# Reading the surface of an acyl carrier protein

A serine flanked by an aspartate and a leucine is where acyl carrier proteins hold their phosphopantetheine arm. Our target is one such protein, from Acidobacteriota, and an 85-residue helical minibinder is modelled against the patch around that serine.

Target sequence: MLSMDQFKNIVADQLGIDPKRIQPDSHMMNDLGADSLAMVNIIAEVESQLDVEFDDLDFDEVQTVSDAYQKMIEEIS

Starting binder: SSESSEAKSFRRTLKKLFRRLREAVEENNPEKEKEVIRELKELVEKSGGTLKRFFKRLLKLAERSNRKDKERIIDFAEKKLERLQ

Predicted complex (target, then binder):
């Protein structure tokens, strides 16, 4: 099970930023600087830590941290 | 060790194709880039699990990326493959 705090920590680690900067309404690209390659990396790290495989997950339409988190939760359920 | 001969061959072929992709990008040869990406996609589709999904996402990104971002993606893929050896 993936918590929002776990997700924030993964995002922070992959981007090299303080997790306290990350809020649910933070924009992945515009606020946190997460480009498309960083998004691929974040997905892979979640897969590794939770030992899951996402089938068709991508972040093409994701804007906020909350959007990304909800997409991941939907795929895990 | 415990890894199958097929898995080792798959990784070697992936490494070779990413090297060819780097060469095509450095030569500014878009026709070669498209050809190598096609070969990579075909190889990745024959695999399974986490490696398939990871490289499938990378290749999808590479197809729509400019040259500088393609180089970053190739570097990332090569580092991932070294980690897996």
């Amino acid at each position: 099970m993936l918590s929002m705090d776990q997700f924030k920590n993964i995002v922070a680690d992959q981007l090299g930023i303080d997790p306290k900067r990350i809020q649910p309404d933070s924009h992945m690209m515009n606020d946190l600087g997460a480009d498309s390659l960083a998004m691929v990396n974040i997905i892979a790290e979640v897969e590794s830590q939770l030992d899951v495989e996402f089938d068709d997950l991508d972040f093409d339409e994701v804007q906020t941290v909350s959007d990304a988190y909800q997409k991941m939760i939907e795929e895990i359920s | 060790s415990s890894e199958s001969s097929e898995a080792k061959s798959f990784r070697r072929t992936l490494k070779k194709l990413f090297r060819r992709l780097r060469e095509a990008v450095e030569e500014n040869n878009p026709e070669k880039e498209k050809e190598v990406i096609r070969e990579l996609k075909e190889l990745v589709e024959k695999s399974g699990g986490t490696l398939k999904r990871f490289f499938k996402r990378l290749l999808k990104l590479a197809e729509r990326s400019n040259r500088k971002d393609k180089e970053r993606i190739i570097d990332f893929a090569e580092k991932k493959l070294e980690r897996l050896q």

Every structure and every effect on binding described here comes from computation, with no experiment behind it. Each round mutates the binder and compares the result with the incumbent, the best design so far.

## Helices 3 and 4 against the target

The binder's F76, in helix 4, rests against the target's L37 and N41. What does F76T do? The mutant is predicted to bind more tightly and becomes the incumbent. T76 keeps the contact with L37 but leaves N41. The ring may have been bulkier than this spot needs.

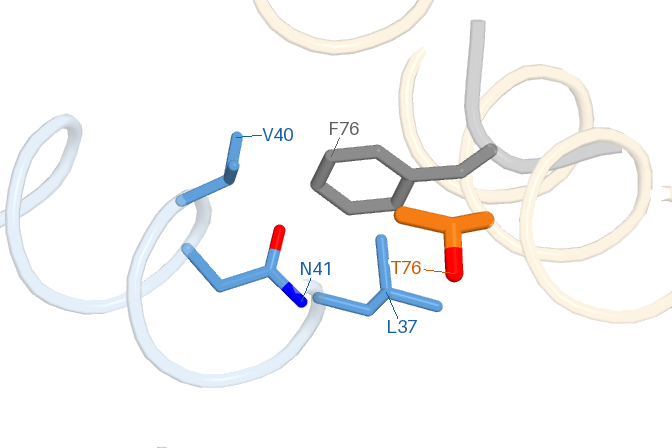
F76T near the target's L37, V40 and N41, with the old side chain gray, the new one orange and target residues blue. The close-ups each come from a single predicted structure, whose polar contacts are dashed; the text counts only contacts that most of the models share.

In binder helix 3, R53 forms salt bridges with the target's E53 and D55, R57 with E47 and R64 with D60, while L61 lies against S36 and L37. How do R53K, R57K, L61P and R64K fare together? They are computed to be strongly unfavorable, leaving no reliable binding pose. The lysines preserve charge, so a helix distorted by proline is a plausible cause, though the mutations cannot be separated.

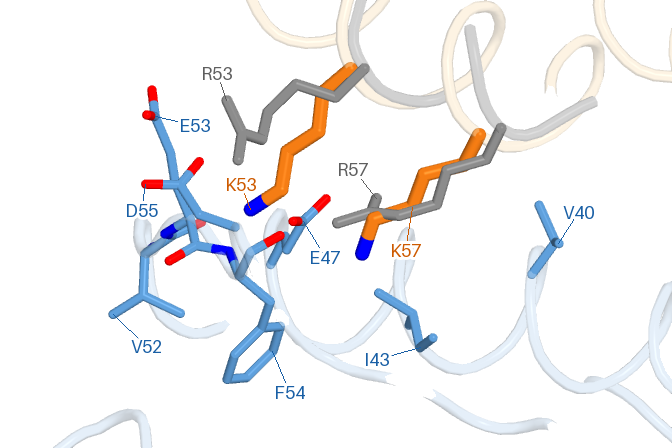
R53K and R57K, overlaid on the incumbent's pose, near the target's E47, E53 and D55.

Does S9R matter, at a helix 1 position with no lasting target contact? Predicted binding is essentially unchanged, and the incumbent stays. The arginine finds no steady partner either, so its charge probably does little for this acidic target.

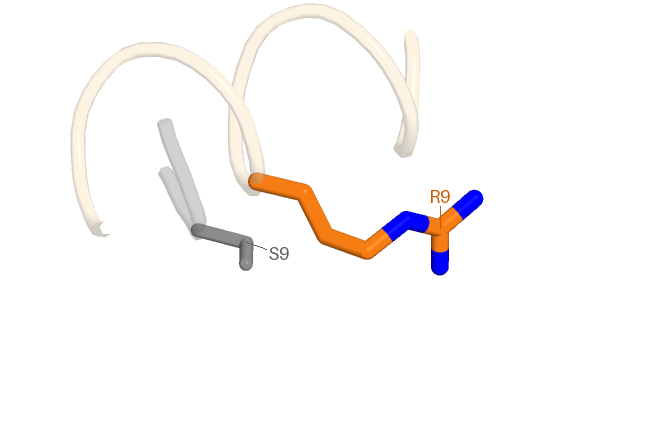
S9R, with no target residue close enough to draw.

The binder's F54 covers the target's V40 and A44, and its I73 touches L37. What if F54V and I73E join R53I and L61V, at the positions facing the target's E53 and S36? This variant is predicted to bind far more weakly, and its placement becomes uncertain. Smaller nonpolar side chains, lost salt bridges and a charge beside L37 could all contribute.

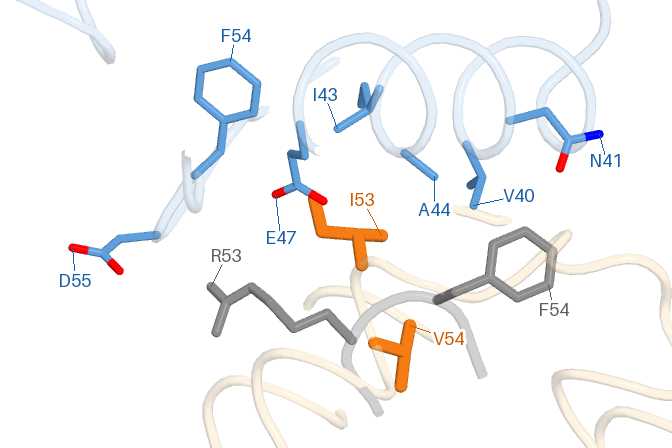
R53I and F54V near the target's V40, A44, E47 and D55.

The binder's T50 grazes the target's E47, and its R72 pairs with D35 while leaning on L37. Can T50F and R72W work alongside R53S and F54N, which replace the partners of the target's D55 and A44? The combination is computed to be highly unfavorable, with no dependable pose. It moves aromatic rings toward acidic residues and takes one off a nonpolar patch, which probably mismatches both surfaces.

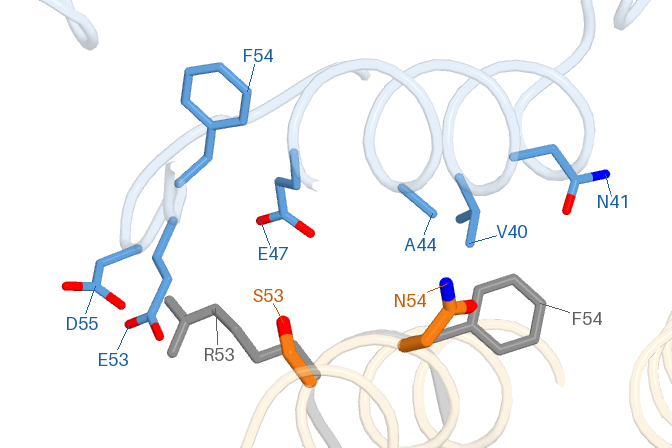
R53S and F54N, overlaid on the incumbent's pose, near the target's V40, A44, E53 and D55.

## Around the target's L37

The binder's T76 touches the target's L37. How does T76I compare? Predicted binding is much weaker, and the binder has no well-defined position. Isoleucine would seem a natural neighbor for leucine, and the larger phenylalanine held a pose here, so the contacts do not explain this.

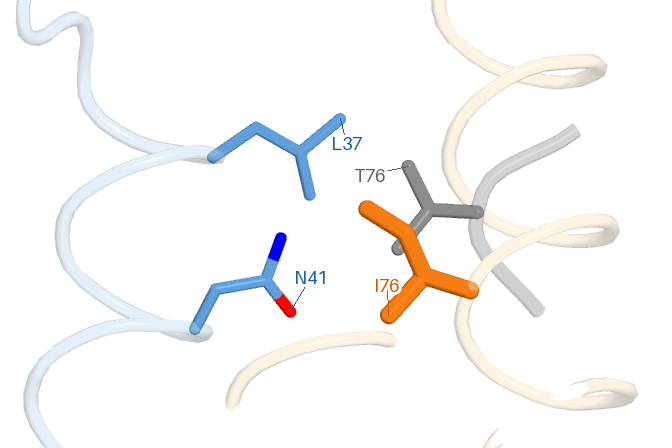
T76I beside the target's L37 and N41.

The binder's R72 offers its charged tip to the target's D35 and also packs against L37. What follows from R72L? The mutant is predicted to bind more weakly. L72 only brushes L37, the salt bridge is gone, and the binder's R53 loses a hydrogen bond to the backbone of the target's F54. Leucine apparently replaces neither arginine's charge nor its reach.

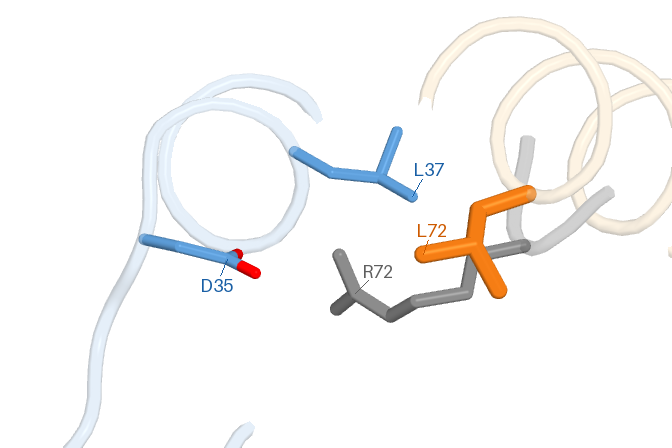
R72L beside the target's D35 and L37.

What about L61S, where the binder's leucine covers the target's S36 and L37? It is computed to be unfavorable, and the pose is no longer trustworthy. A small polar serine probably leaves that surface poorly covered.

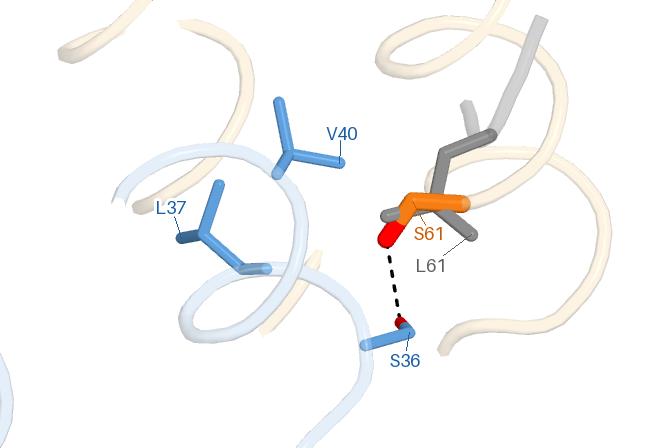
L61S near the target's S36, L37 and V40.

## The acidic rim

The binder's R53, R57, R64 and R72 pair with the target's E53 and D55, E47, D60 and D35, respectively. What happens with R53M, R57K, R64W and R72K? The variant is predicted to bind much more weakly and settles into no convincing pose. Methionine and tryptophan remove charge, and lysine has less reach than arginine. The combined loss may be too much, but no single mutation can be blamed.

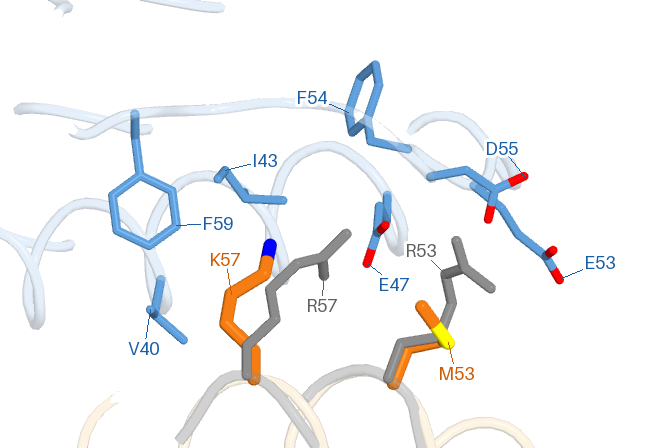
R57K and R53M, overlaid on the incumbent's pose, near the target's E47, E53 and D55.

Besides those salt bridges, the binder's R53 donates a hydrogen bond to the backbone of the target's F54. What does R53N do alone? It is computed to be favorable and is carried forward. N53 hydrogen-bonds to the target's D55, and the binder's R57 gains a hydrogen bond to the backbone of the target's L57. A shorter polar side chain may let the helix sit better, outweighing the lost charge pairs.

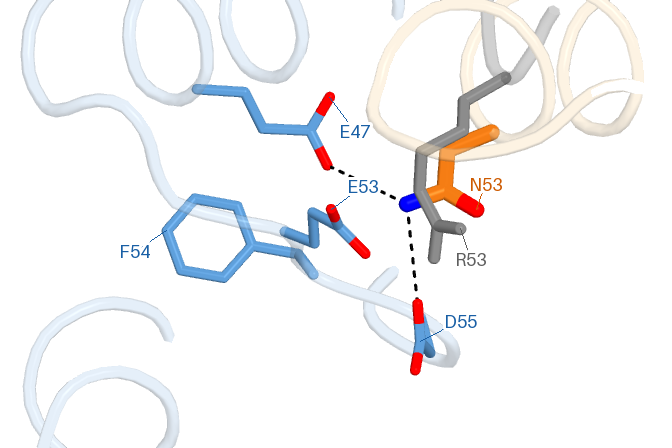
R53N near the target's E47, E53, F54 and D55.

The binder's N66 lies in a loop without steady target contact. Does N66D register? The mutation is computed to be roughly neutral and is not kept. D66 makes no steady contact either, so the added negative charge is probably too distant to matter.

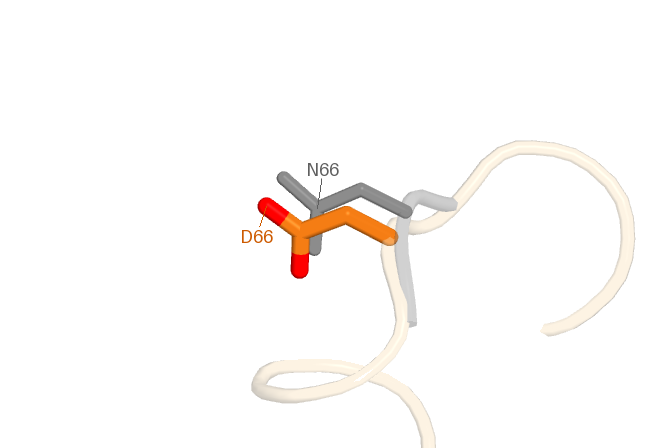
N66D, with no target residue near enough to show.

## The nonpolar center and its borders

The binder's R57 lies across the target's V40 and I43, pairs with E47 and hydrogen-bonds to the target backbone. Its T50 rests on E47, while its S47 and D69 have no steady partners. How do S47M, T50Q, R57M and D69M fare? Together they are predicted to bind more tightly, and all four enter the incumbent.

Q50 still packs against the target's E47 and now hydrogen-bonds to the backbone of E47 and V52. M57 gives up the polar contacts but stays on V40 and I43, M69 reaches L37, and M47 remains out of contact. The binder's K60 also gains a salt bridge with the target's D56. Added nonpolar coverage and new polar contacts could share the credit.

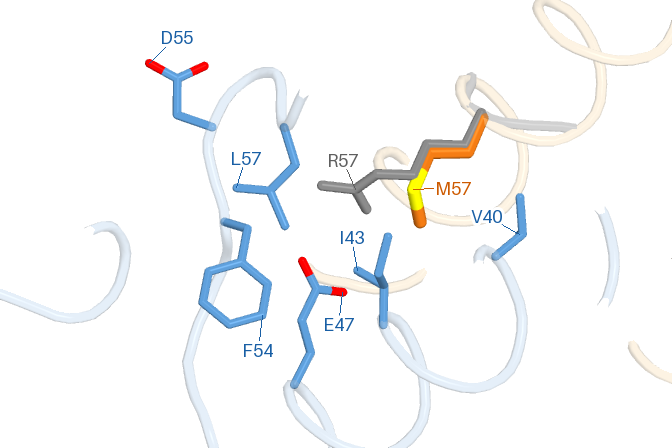
R57M near the target's V40, I43 and E47.

Is there any effect from L84M, at the end of binder helix 4 and without steady target contact? Predicted binding stays about level, so the incumbent stands. M84 is also off the interface, which likely explains the indifference.

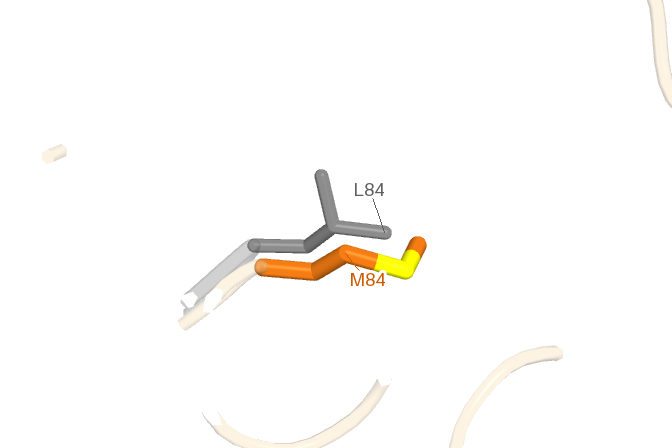
L84M, with no target residue within drawing range.

Valine has nearly the shape of the binder's T76, which still touches the target's L37. What does T76V bring? It is computed to be very unfavorable, with no credible pose. Since isoleucine behaved similarly, threonine's hydroxyl may matter, although it shows no hydrogen bond to the target and phenylalanine held a pose without one.

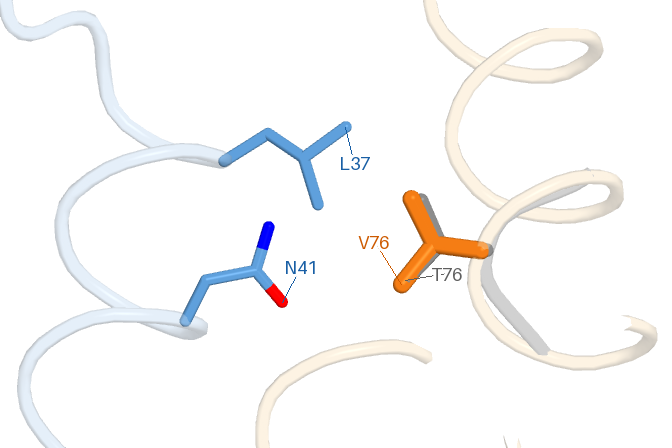
T76V, overlaid on the incumbent's pose, beside the target's L37 and N41.

## The polar contacts along both helices

The binder's R64 pairs with the target's D60. How does R64K compare? It is predicted to bind about as tightly, and arginine stays. K64 keeps the salt bridge, though the binder's K60 loses its own with the target's D56. Either positive side chain seems to serve at position 64.

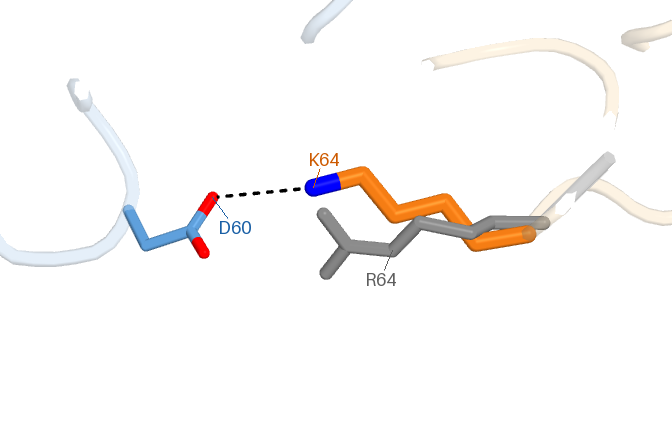
R64K beside the target's D60.

What about R72N, at the binder position spanning the target's D35 and L37? Predicted binding is far weaker, and the pose becomes unreliable. Asparagine is short and uncharged, so like leucine it probably cannot serve both partners.

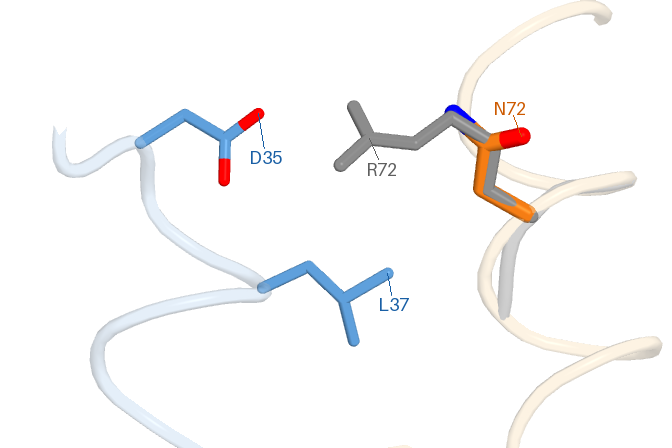
R72N, overlaid on the incumbent's pose, near the target's D35 and L37.

The binder's F54 sits on the target's V40 and A44, L61 on S36 and L37, and R72 on D35 and L37, while I73 just skims L37. What comes of F54H, L61I, R72Y and I73F? The set is computed to be strongly unfavorable and yields no secure placement. Lost charge, a more polar ring and altered shapes around L37 are all possible causes.

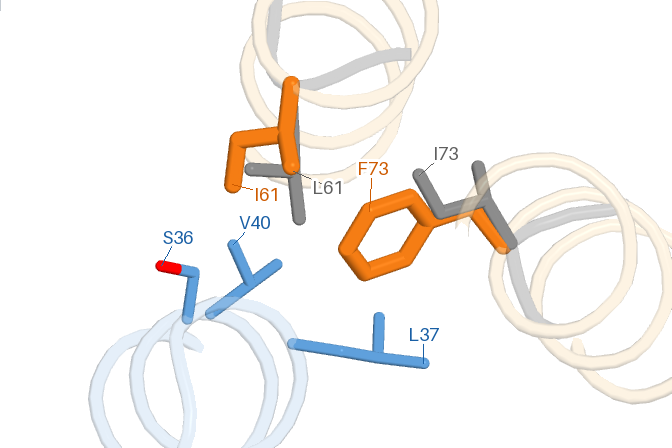
L61I and I73F, overlaid on the incumbent's pose, near the target's S36, L37 and V40.

Early in binder helix 3, Q50 hydrogen-bonds to the backbone of the target's E47 and V52. What does Q50P do? The mutant is predicted to bind much more weakly. P50 makes only a glancing contact with the target's E53, and the binder's N53 loses a hydrogen bond it has by now formed with E47. Proline cannot donate hydrogen bonds and may also reshape the helix.

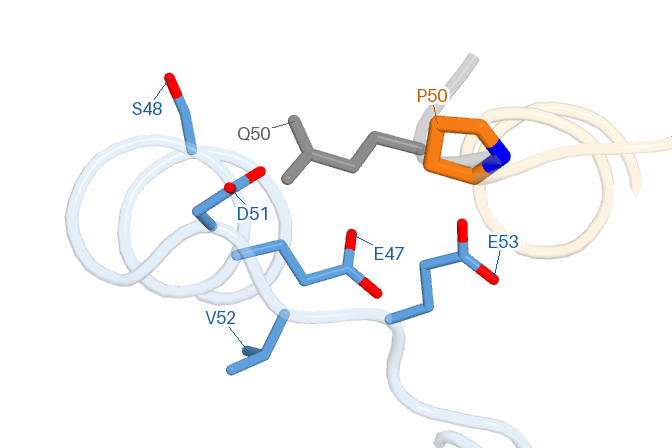
Q50P near the target's E47, V52 and E53.

The binder's R72 still pairs with the target's D35 and packs against L37, which M69 now touches too. How does R72L fare in this setting? It is computed to be highly unfavorable, a larger loss than before, and no reliable pose remains. The extra packing on L37 does not appear to substitute for the arginine.

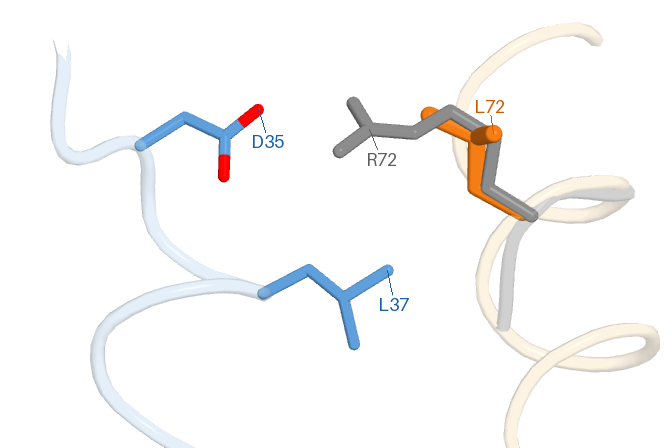
R72L, overlaid on the incumbent's pose, beside the target's D35 and L37.

## What this surface asks of a binder

The best design carries S47M, T50Q, R53N, R57M, D69M and F76T. It is predicted to bind far more tightly than the starting binder, with a confidently modelled interface.

Final binder: SSESSEAKSFRRTLKKLFRRLREAVEENNPEKEKEVIRELKELVEKMGGQLKNFFKMLLKLAERSNRKMKERIIDTAEKKLERLQ

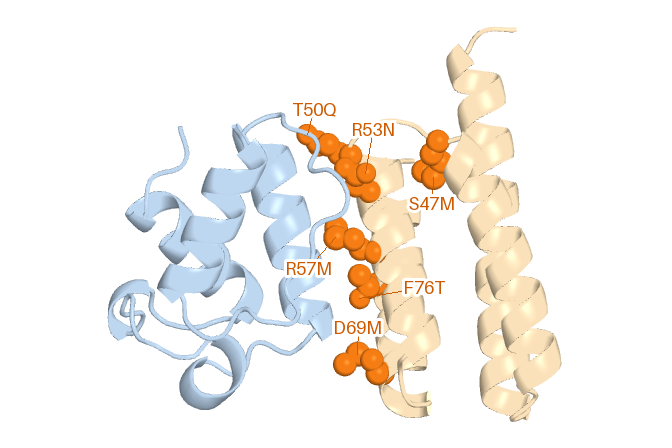
The whole final complex, with the target pale blue, the binder pale orange and the side chains that differ from the start as orange spheres.

The predictions favor a nonpolar center, with the binder's F54, M57 and L58 over the target's V40 and its neighbors I43 and A44, and the binder's L61 and M69 around L37. Of these, only L61 is tested alone. At binder position 76 they prefer threonine to phenylalanine, isoleucine or valine.

Around that center they favor matched polar side chains. The binder's Q50 and N53 supply hydrogen bonds to the target's E47 and nearby backbone. Arginine at binder position 72 spans the target's D35 and L37, and arginine or lysine at 64 meets D60. The binder's K60 pairs with the target's D56, though that bridge appears dispensable, and the incumbent improves without arginine at 53 or 57.

The predictions argue against proline in helix 3, serine at 61, leucine or asparagine at 72, and isoleucine or valine at 76. Single mutations away from the interface, at binder positions 9, 66 and 84, make little computed difference.